Mutations in a nanobody designed against EngB

The target was the probable GTP-binding protein EngB from Cytophaga hutchinsonii.

Target sequence: MKMNAKFISSYDDYQKCPEITKPEYAFIGRSNVGKSSLINSLTGVKNLAMTSSKPGKTQLINLFTIEETWILADLPGYGFAKASQSSRIKWGRMVHDYLKNRTNLTTVFLLVDSRHEPMKSDLEQITWLASNGIPFSLIFTKIDKQSLTQTNKILASWTKVLSENWEELPKMFLTSSESGKGTEELLTYIDEINKQIAN

Starting nanobody, numbered sequentially along the chain: QVQLQESGGGLVQAGGSLRLSCAASGSTLFIKGMGWYRQAPGKEREFVAGIDSFLGTDYADSVKGRFTISRDNDTVYLQMNSLKPEDTAVYYCAAERLRMRRGPSLKTYWGQGTQVTVSS

Predicted complex (target, then binder):
């Protein structure tokens, strides 16, 4: 089902983002994790978030209104293997300043590739989010690219690593942009939170 | 269960330079940041410089412009230039590790310290 989704604009600094009172959901993950494909699948709008296979391109914060009721924030990817230290510092300043200071930010969805063991860059993002008290959930992408057995192995590995330091694990969603699996569950979760905020 | 090993301390004349290193080992996942503190005789331990996993840095006012912190994986460095006798202290590496038990908390791990002596 195609949602009413409209692009607002792109920003390189949270201070330039417009003041919005609608609940806002940020999507973040490693480059090539499939974030753009998930966003397009979630909204049913082809090419809403541009899919890019060209690492190293300048990336910005992209804001969209969804159903005129909530905001989707598409944040730049991280973890390019050949990214310079200056690029990593610039990314961190842009994205972390946004996450810390965006007043209507409701929760963060951190996308991780279901085909990989927990990566250090993903665990660093989790550490940063948690230590700053920013609520987040994990979205495992590309589950259609492997067997159920392999997916369960990866989930067990994540559970093992997180349980060393977490008493209560973050919420996890299993998704495939190819099949659309998990997108209805994710939209239901967003709707439930939006209803709670409206009360 | 984070072990921190400092190196690079020593004796240097005023105006000189030293570079400290600190390697973290053991349970290094979930380290939020690493940094340096120092303690001169008869004084309290004070913050010098810190760096997080995203290369964000912070410095005490007394060392800004003279000291530079940097990081390569689980090793942090402190480049100390234009050293003054007032910089004489034991320098301690520190690492803060996240624990999520009834909310976020940080546990600080300390190295054994390395002596820096700046002669006039």
């Amino acid at each position: 089902m195609k949602m009413n989704a409209k692009f607002i604009s792109s920003y390189d600094d949270y201070q330039k983002c417009p003041e919005i009172t609608k609940p806002e959901y940020a999507f973040i993950g490693r480059s090539n994790v499939g974030k753009s494909s998930l966003i397009n699948s979630l909204t049913g709008v082809k090419n809403l978030a541009m899919t890019s296979s060209k690492p190293g391109k300048t990336q910005l914060i992209n804001l969209f209104t969804i159903e005129e009721t909530w905001i989707l924030a598409d944040l730049p990817g991280y973890g390019f293997a050949k990214a310079s230290q200056s690029s990593r510092i610039k990314w961190g300043r842009m994205v972390h300043d946004y996450l810390k200071n965006r007043t209507n930010l409701t929760t963060v969805f951190l996308l991780v590739d279901s085909r990989h063991e927990p990566m250090k860059s993903d665990l660093e993002q989790i550490t940063w989010l948690a230590s700053n008290g920013i609520p987040f959930s994990l979205i495992f992408t590309k589950i259609d690219k492997q067997s159920l057995t392999q997916t369960n192995k990866i989930l067990a590995s994540w559970t093992k690593v997180l349980s060393e330091n977490w008493e209560e694990l973050p919420k996890m969603f299993l998704t495939s942009s190819e099949s659309g699996k998990g997108t209805e569950e994710l939209l239901t979760y967003i709707d439930e939170i939006n209803k709670q905020i409206a009360n | 269960q984070v072990q921190l090993q400092e190196s690079g301390g020593g004796l240097v004349q005023a105006g000189g330079s030293l570079r400290l290193s600190c390697a973290a080992s053991g349970s290094t996942l979930f380290i939020k940041g690493m940094g340096w503190y120092r303690q001169a005789p008869g004084k309290e331990r004070e913050f010098v410089a810190g760096i997080d996993s995203f290369l964000g840095t912070d410095y005490a006012d007394s060392v800004k412009g003279r000291f530079t912190i940097s990081r390569d994986n689980d090793t942090v460095y402190l480049q100390m230039n234009s050293l003054k006798p007032e910089d004489t202290a034991v320098y301690y590496c520190a690492a803060e590790r996240l624990r999520m038990r009834r909310g976020p908390s940080l546990k600080t791990y300390w190295g054994q310290g390395t002596q820096v002596t700046v002669s006039s």

All structures and changes in binding described here were predicted by computation, and none was measured.

Design 1. The starting nanobody, as the first running best, received F30H, S53Y and F54S and was predicted to bind far more weakly. Its Phe30, in CDR1, had lain against target Leu123, Val161, Leu162, Asn165 and Trp166. In CDR2, Ser53 had touched target Glu124, and Phe54 had met target Trp91, His96, Glu124, Gln125 and Trp128. The variant could not be placed reliably. Putting polar side chains in place of both phenyl rings probably sacrificed hydrophobic packing, though no single mutation could be blamed.

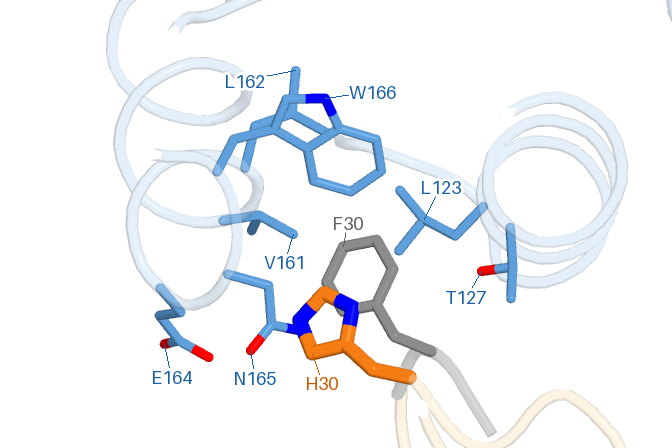
F30H laid onto the earlier pose, with the old side chain gray, the new one orange and target residues, including Leu123, Val161 and Trp166, blue. Only one of the repeated predictions is pictured each time, with dashes for its possible hydrogen bonds; the text follows the consensus of the predictions, so the two can differ.

Design 2. With F30H, F54L and L55W, predicted affinity was far lower. Both phenylalanines were again replaced, along with binder Leu55, which had rested on target Gln85 and Ile89. No dependable binding geometry emerged, so keeping position 54 hydrophobic and enlarging its neighbour was not enough to preserve this interface.

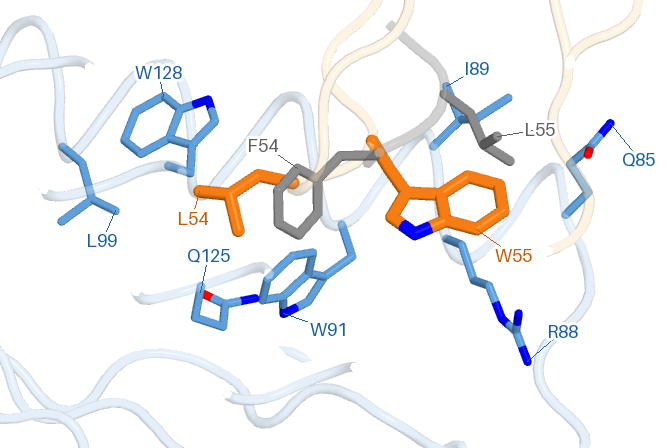
F54L and L55W near target Gln85, Ile89, Trp91 and Trp128.

Design 3. The CDR3 mutation R102I was expected to reduce affinity greatly. Binder Arg102 had only grazed target Glu167, and isoleucine found no lasting contact. Elsewhere, binder Arg71 came close to the like-charged target Lys120. Lost attraction and new repulsion may both have contributed, but the contacts did not fully explain so large an effect.

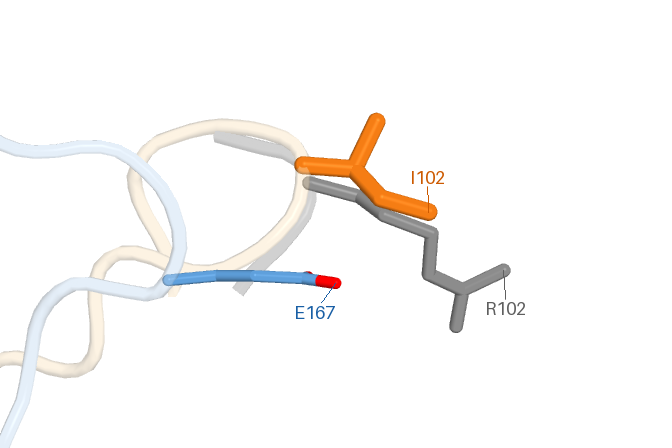
R102I beside target Glu167.

Design 4. R101F left predicted affinity essentially unchanged and was not kept. Binder Arg101 had brushed the target from Glu164 to Glu167. The phenylalanine settled against Glu167, and binder Arg102 gained a backbone hydrogen bond to the same residue. These gains may simply have offset the loss of a positive charge near an acidic stretch.

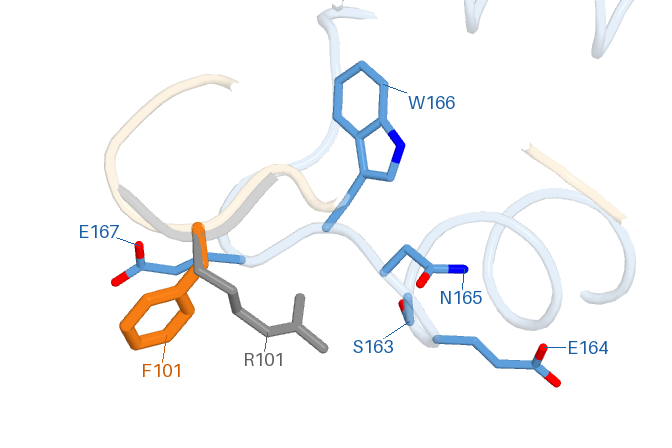
R101F alongside target residues Ser163 to Glu167.

Design 5. M100S was predicted to destabilize the complex severely. Binder Met100, in CDR3, had packed against target Ala130 and Trp166 while its backbone hydrogen-bonded to the backbones of Asn165 and Glu167. With serine, the nanobody's placement became uncertain. Serine has the same backbone groups, which suggested that the long nonpolar side chain was needed to hold the loop in position.

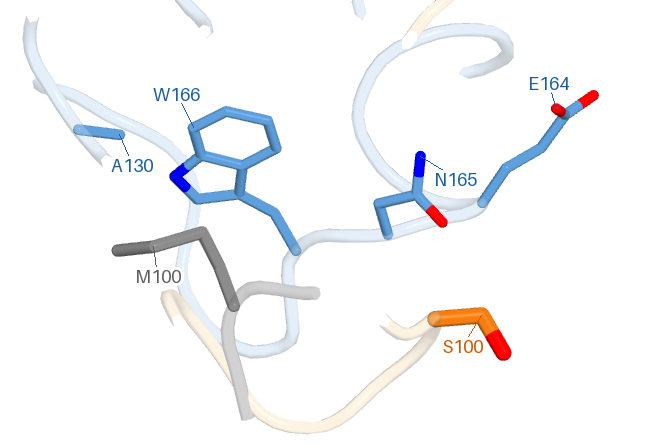
M100S laid onto the earlier pose, near target Ala130, Asn165 and Trp166.

Design 6. The design carrying M100F underperformed in silico by a wide margin. Phenylalanine offered ample nonpolar surface for target Ala130 and Trp166, yet gave no well-defined complex. Taken with the serine result, this pointed to a requirement for shape: flexible methionine could probably fit where a rigid ring could not.

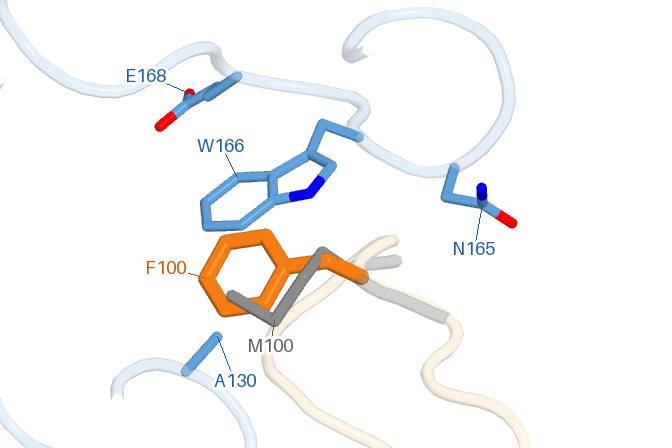
M100F among target Ala130, Asn165, Trp166 and Glu168.

Design 7. After K32Q, the nanobody was predicted to bind more weakly. Its Lys32, in CDR1, had leaned on target Ser131, whereas glutamine lay against Thr127, about a helical turn away. Lysine's longer reach or its charge may have suited the site better, although the exchange of contacts did not show which.

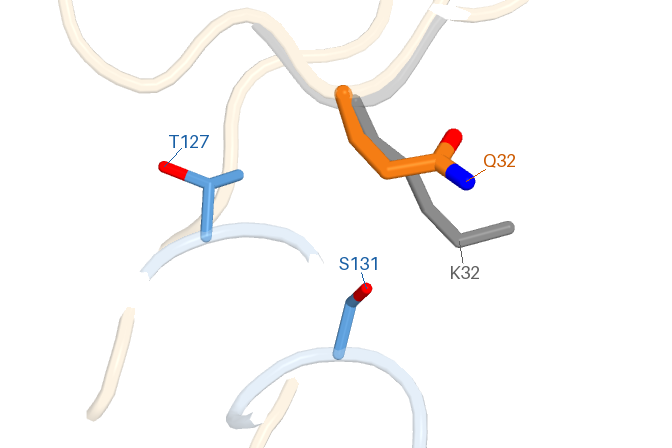
K32Q with target Thr127 and Ser131.

Design 8. For P104F, predicted affinity was much lower. Binder Pro104 had made only glancing contact with target Ala130 and Ser131, yet the variant had no reliable docked arrangement. Proline restricts the backbone and may have set the shape of CDR3; alternatively, there may have been no room for a phenyl ring.

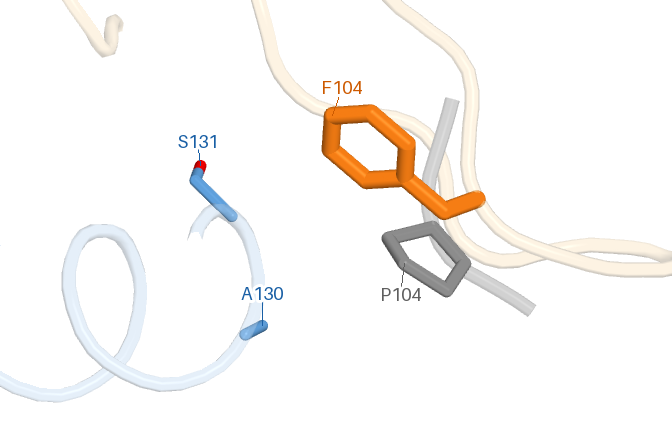
P104F next to target Ala130 and Ser131.

Design 9. Together, L29I, L55K and R101N were expected to reduce affinity. Binder residue 29 shifted from target Leu123 to Val161, Lys55 gave up leucine's contacts with target Gln85 and Ile89, and Asn101 only skimmed target Glu167. Binder Leu98 gained contact with target Ala130, but Phe54 parted from target Trp91, and framework Asp74 lost its salt bridge to target Lys120. A charged side chain plausibly suited the nonpolar Ile89 poorly, though L55K was not tested alone.

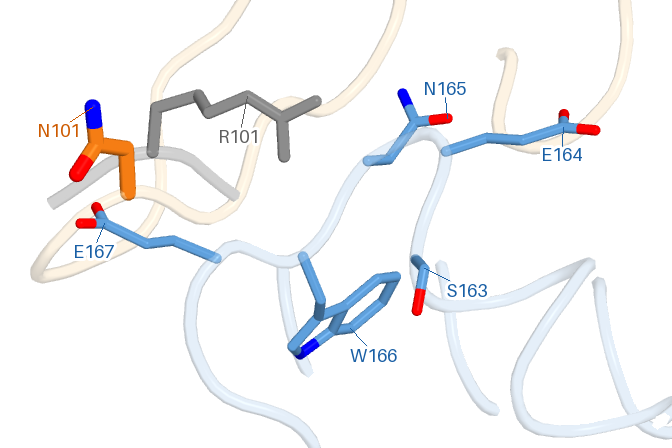
R101N facing target residues Ser163 to Glu167.

Design 10. With L29N, S53A and L55F, the nanobody was predicted to bind more tightly, and all three were carried forward in the new running best. Binder Asn29 and Ala53 kept their predecessors' contacts with target Leu123 and Glu124, respectively. Phe55 lay on target Ile89, while binder Arg97 gained a salt bridge to target Glu164. An aromatic face against isoleucine is a reasonable hydrophobic pairing, but the gain could not be assigned to any one mutation.

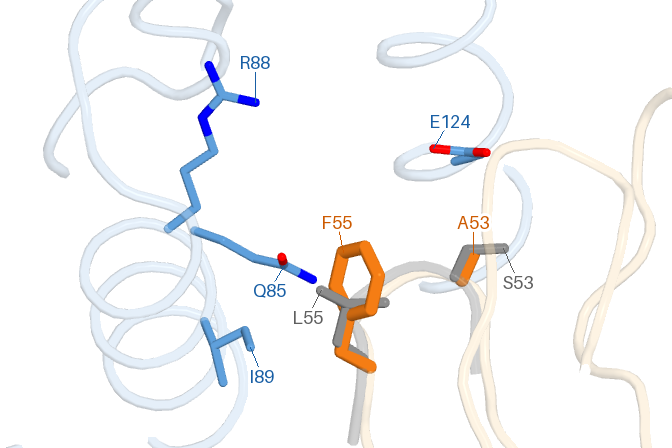
L55F and S53A with target Gln85, Arg88, Ile89 and Glu124.

Design 11. F54R, R97K and L98P were predicted to destabilize the complex greatly. In the running best, binder Phe54 had contacted target His96, Glu124, Gln125 and Trp128, and Arg97 had bonded to target Glu164 and Asn165. Binder Leu98 had covered target Thr127 and Ser131 and formed a backbone hydrogen bond with Asn165. The variant's position could not be established. Charge at a packing site and a proline constraining the CDR3 backbone were both plausible causes.

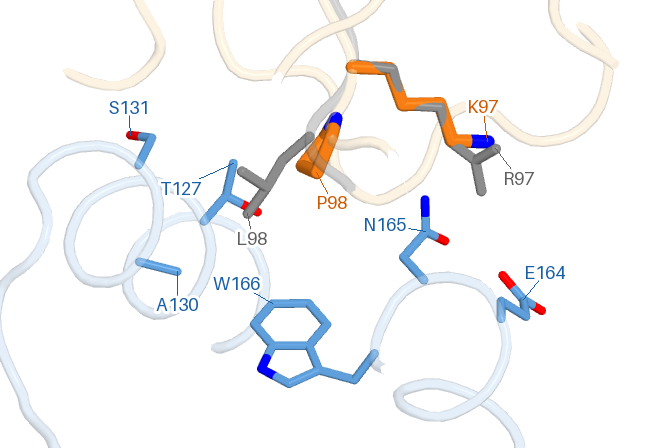
L98P and R97K laid onto the earlier pose, near target Thr127, Ser131, Glu164 and Asn165.

Design 12. R97Q was expected to enhance affinity, and this design became the running best. Binder Arg97 had formed a salt bridge with target Glu164 and a hydrogen bond with Asn165, whereas glutamine scarcely reached Asn165. The contacts therefore did not explain the gain. Possibly arginine's bonds had not repaid the cost of immobilizing a long, charged side chain and stripping water from it.

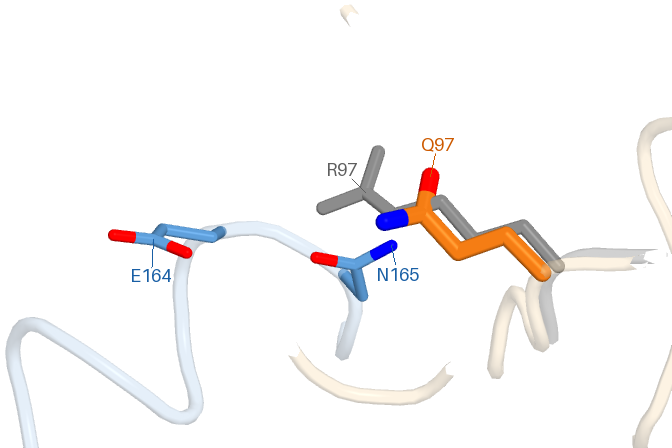
R97Q beside target Glu164 and Asn165.

Design 13. The combination of F30M, A53L and F54K heavily underperformed the running best in silico. It removed the rings that had faced the target's Leu123 and Trp128 patches and added bulk beside target Glu124, and no trustworthy pose resulted. Lysine at binder position 54 might have paired with that glutamate, but, as with arginine earlier, there was no sign that charge could substitute for aromatic packing.

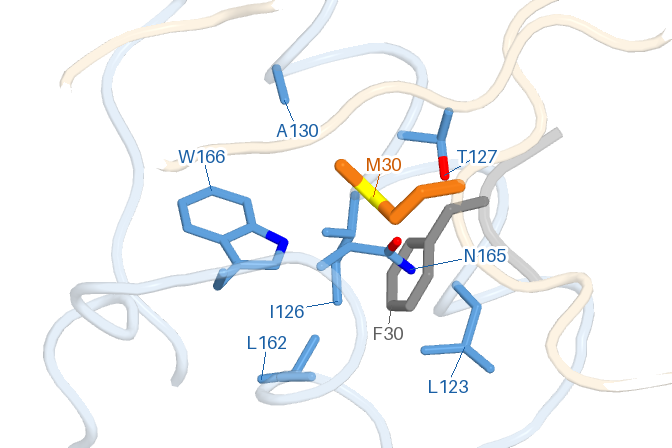
F30M amid target Leu123, Ile126, Leu162 and Trp166.

Design 14. With N29W, F55W and Q97S, predicted affinity was lower. Binder Trp29 spread beyond target Leu123 to Lys120 and Val161, and binder Thr28 gained a backbone hydrogen bond to Lys120. However, Trp55 touched only target Arg88, where Phe55 in the running best had reached Gln85, Arg88 and Ile89. Ser97, like glutamine, hardly met target Asn165. Losses at position 55 may have outweighed the new CDR1 contacts, although the effects could not be separated.

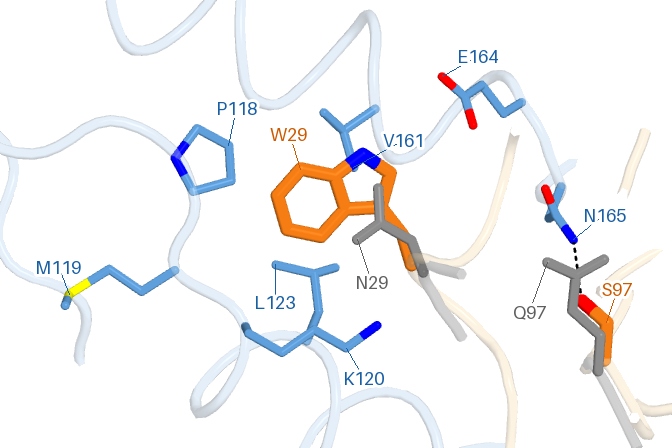
N29W and Q97S near target Lys120, Leu123, Val161 and Asn165.

Design 15. The K107Y design was predicted to bind about as tightly as the running best, which was retained. Neither lysine nor tyrosine at this CDR3 position made persistent contact with the target, consistent with a side chain lying outside the interface.

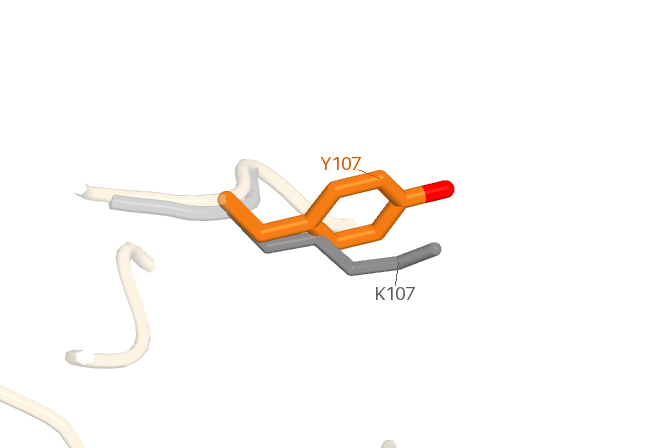
K107Y, with no target residue near enough to be drawn.

Design 16. N29R, F30N and R101Y were expected to reduce affinity sharply. Binder Asn29 had touched target Leu123, Phe30 had occupied the largely nonpolar patch around Leu162 and Trp166, and Arg101 had grazed target Glu167. The new complex was poorly defined. A small polar amide seemed an unlikely match for the Phe30 site, though the accompanying mutations may also have contributed.

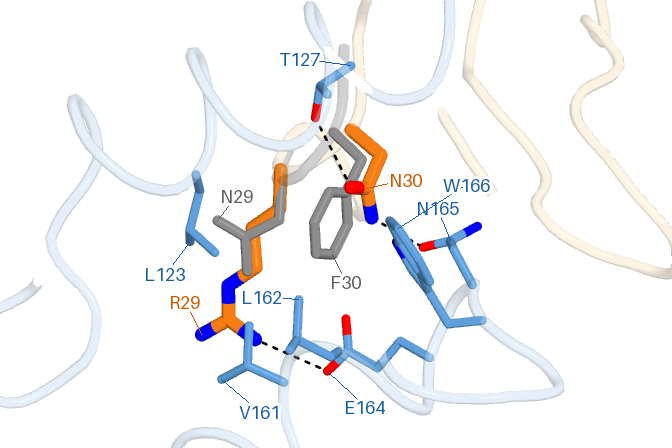
F30N and N29R with target Leu123, Val161, Leu162 and Trp166.

Design 17. On its own, F54L was predicted to destabilize the complex. Binder Leu54 still met target His96 and Trp128 but no longer reached Glu124 or Gln125, and neighbouring Phe55 lost contact with target Ile89. Hydrophobicity alone thus seemed insufficient: the broader ring apparently spanned the site and helped to position the next residue. The decline was milder than in design 2, where F54L had come with F30H and L55W on the starting sequence.

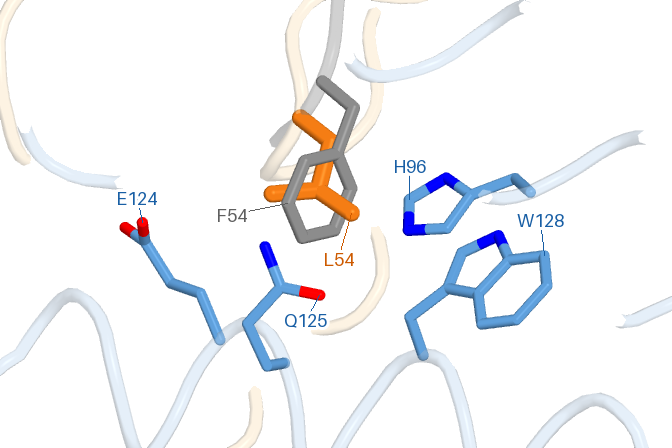
F54L among target His96, Glu124, Gln125 and Trp128.

The best design overall was design 12, which carried L29N, S53A, L55F and R97Q. It was predicted to bind far more tightly than the starting nanobody, and its interface was modelled with confidence.

Final sequence: QVQLQESGGGLVQAGGSLRLSCAASGSTNFIKGMGWYRQAPGKEREFVAGIDAFFGTDYADSVKGRFTISRDNDTVYLQMNSLKPEDTAVYYCAAEQLRMRRGPSLKTYWGQGTQVTVSS

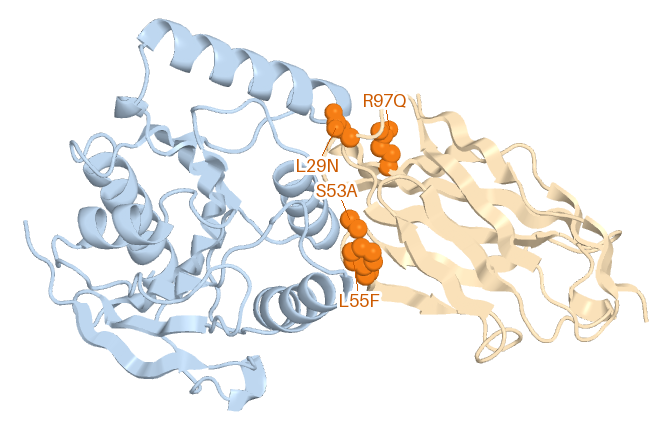
The whole final complex, with the target pale blue, the binder pale orange and the side chains that differ from the start as orange spheres.

For this target, the predictions favored a binder that laid well-fitted nonpolar side chains on a mostly helical surface. Binder Phe30 covered target Leu123, Val161, Leu162 and Trp166, and every design that replaced it fared far worse, although always with other mutations present. Single mutations gave firmer support for phenylalanine at position 54, against target His96, Glu124, Gln125 and Trp128, and for flexible methionine at 100, against target Ala130 and Trp166. Binder Leu98, the CDR3 backbone hydrogen bonds to target Asn165 and Glu167, and the salt bridge from binder Asp74 to target Lys120 rounded out the modelled interface.

Around this core, the predictions favored keeping binder Lys32, Arg102 and Pro104 despite their sparse contacts, and preferred glutamine to arginine at 97. Phe55, facing target Ile89, was favored as part of a set with Asn29 and Ala53, while positions 101 and 107 each accepted an aromatic residue without benefit. The changes to avoid, by these predictions, were a smaller side chain at 54, a short polar or rigid aromatic one at 100 and, on the weaker evidence of combined mutations, polar residues at 30, positive charge at 54 or 55, and tryptophan at 55.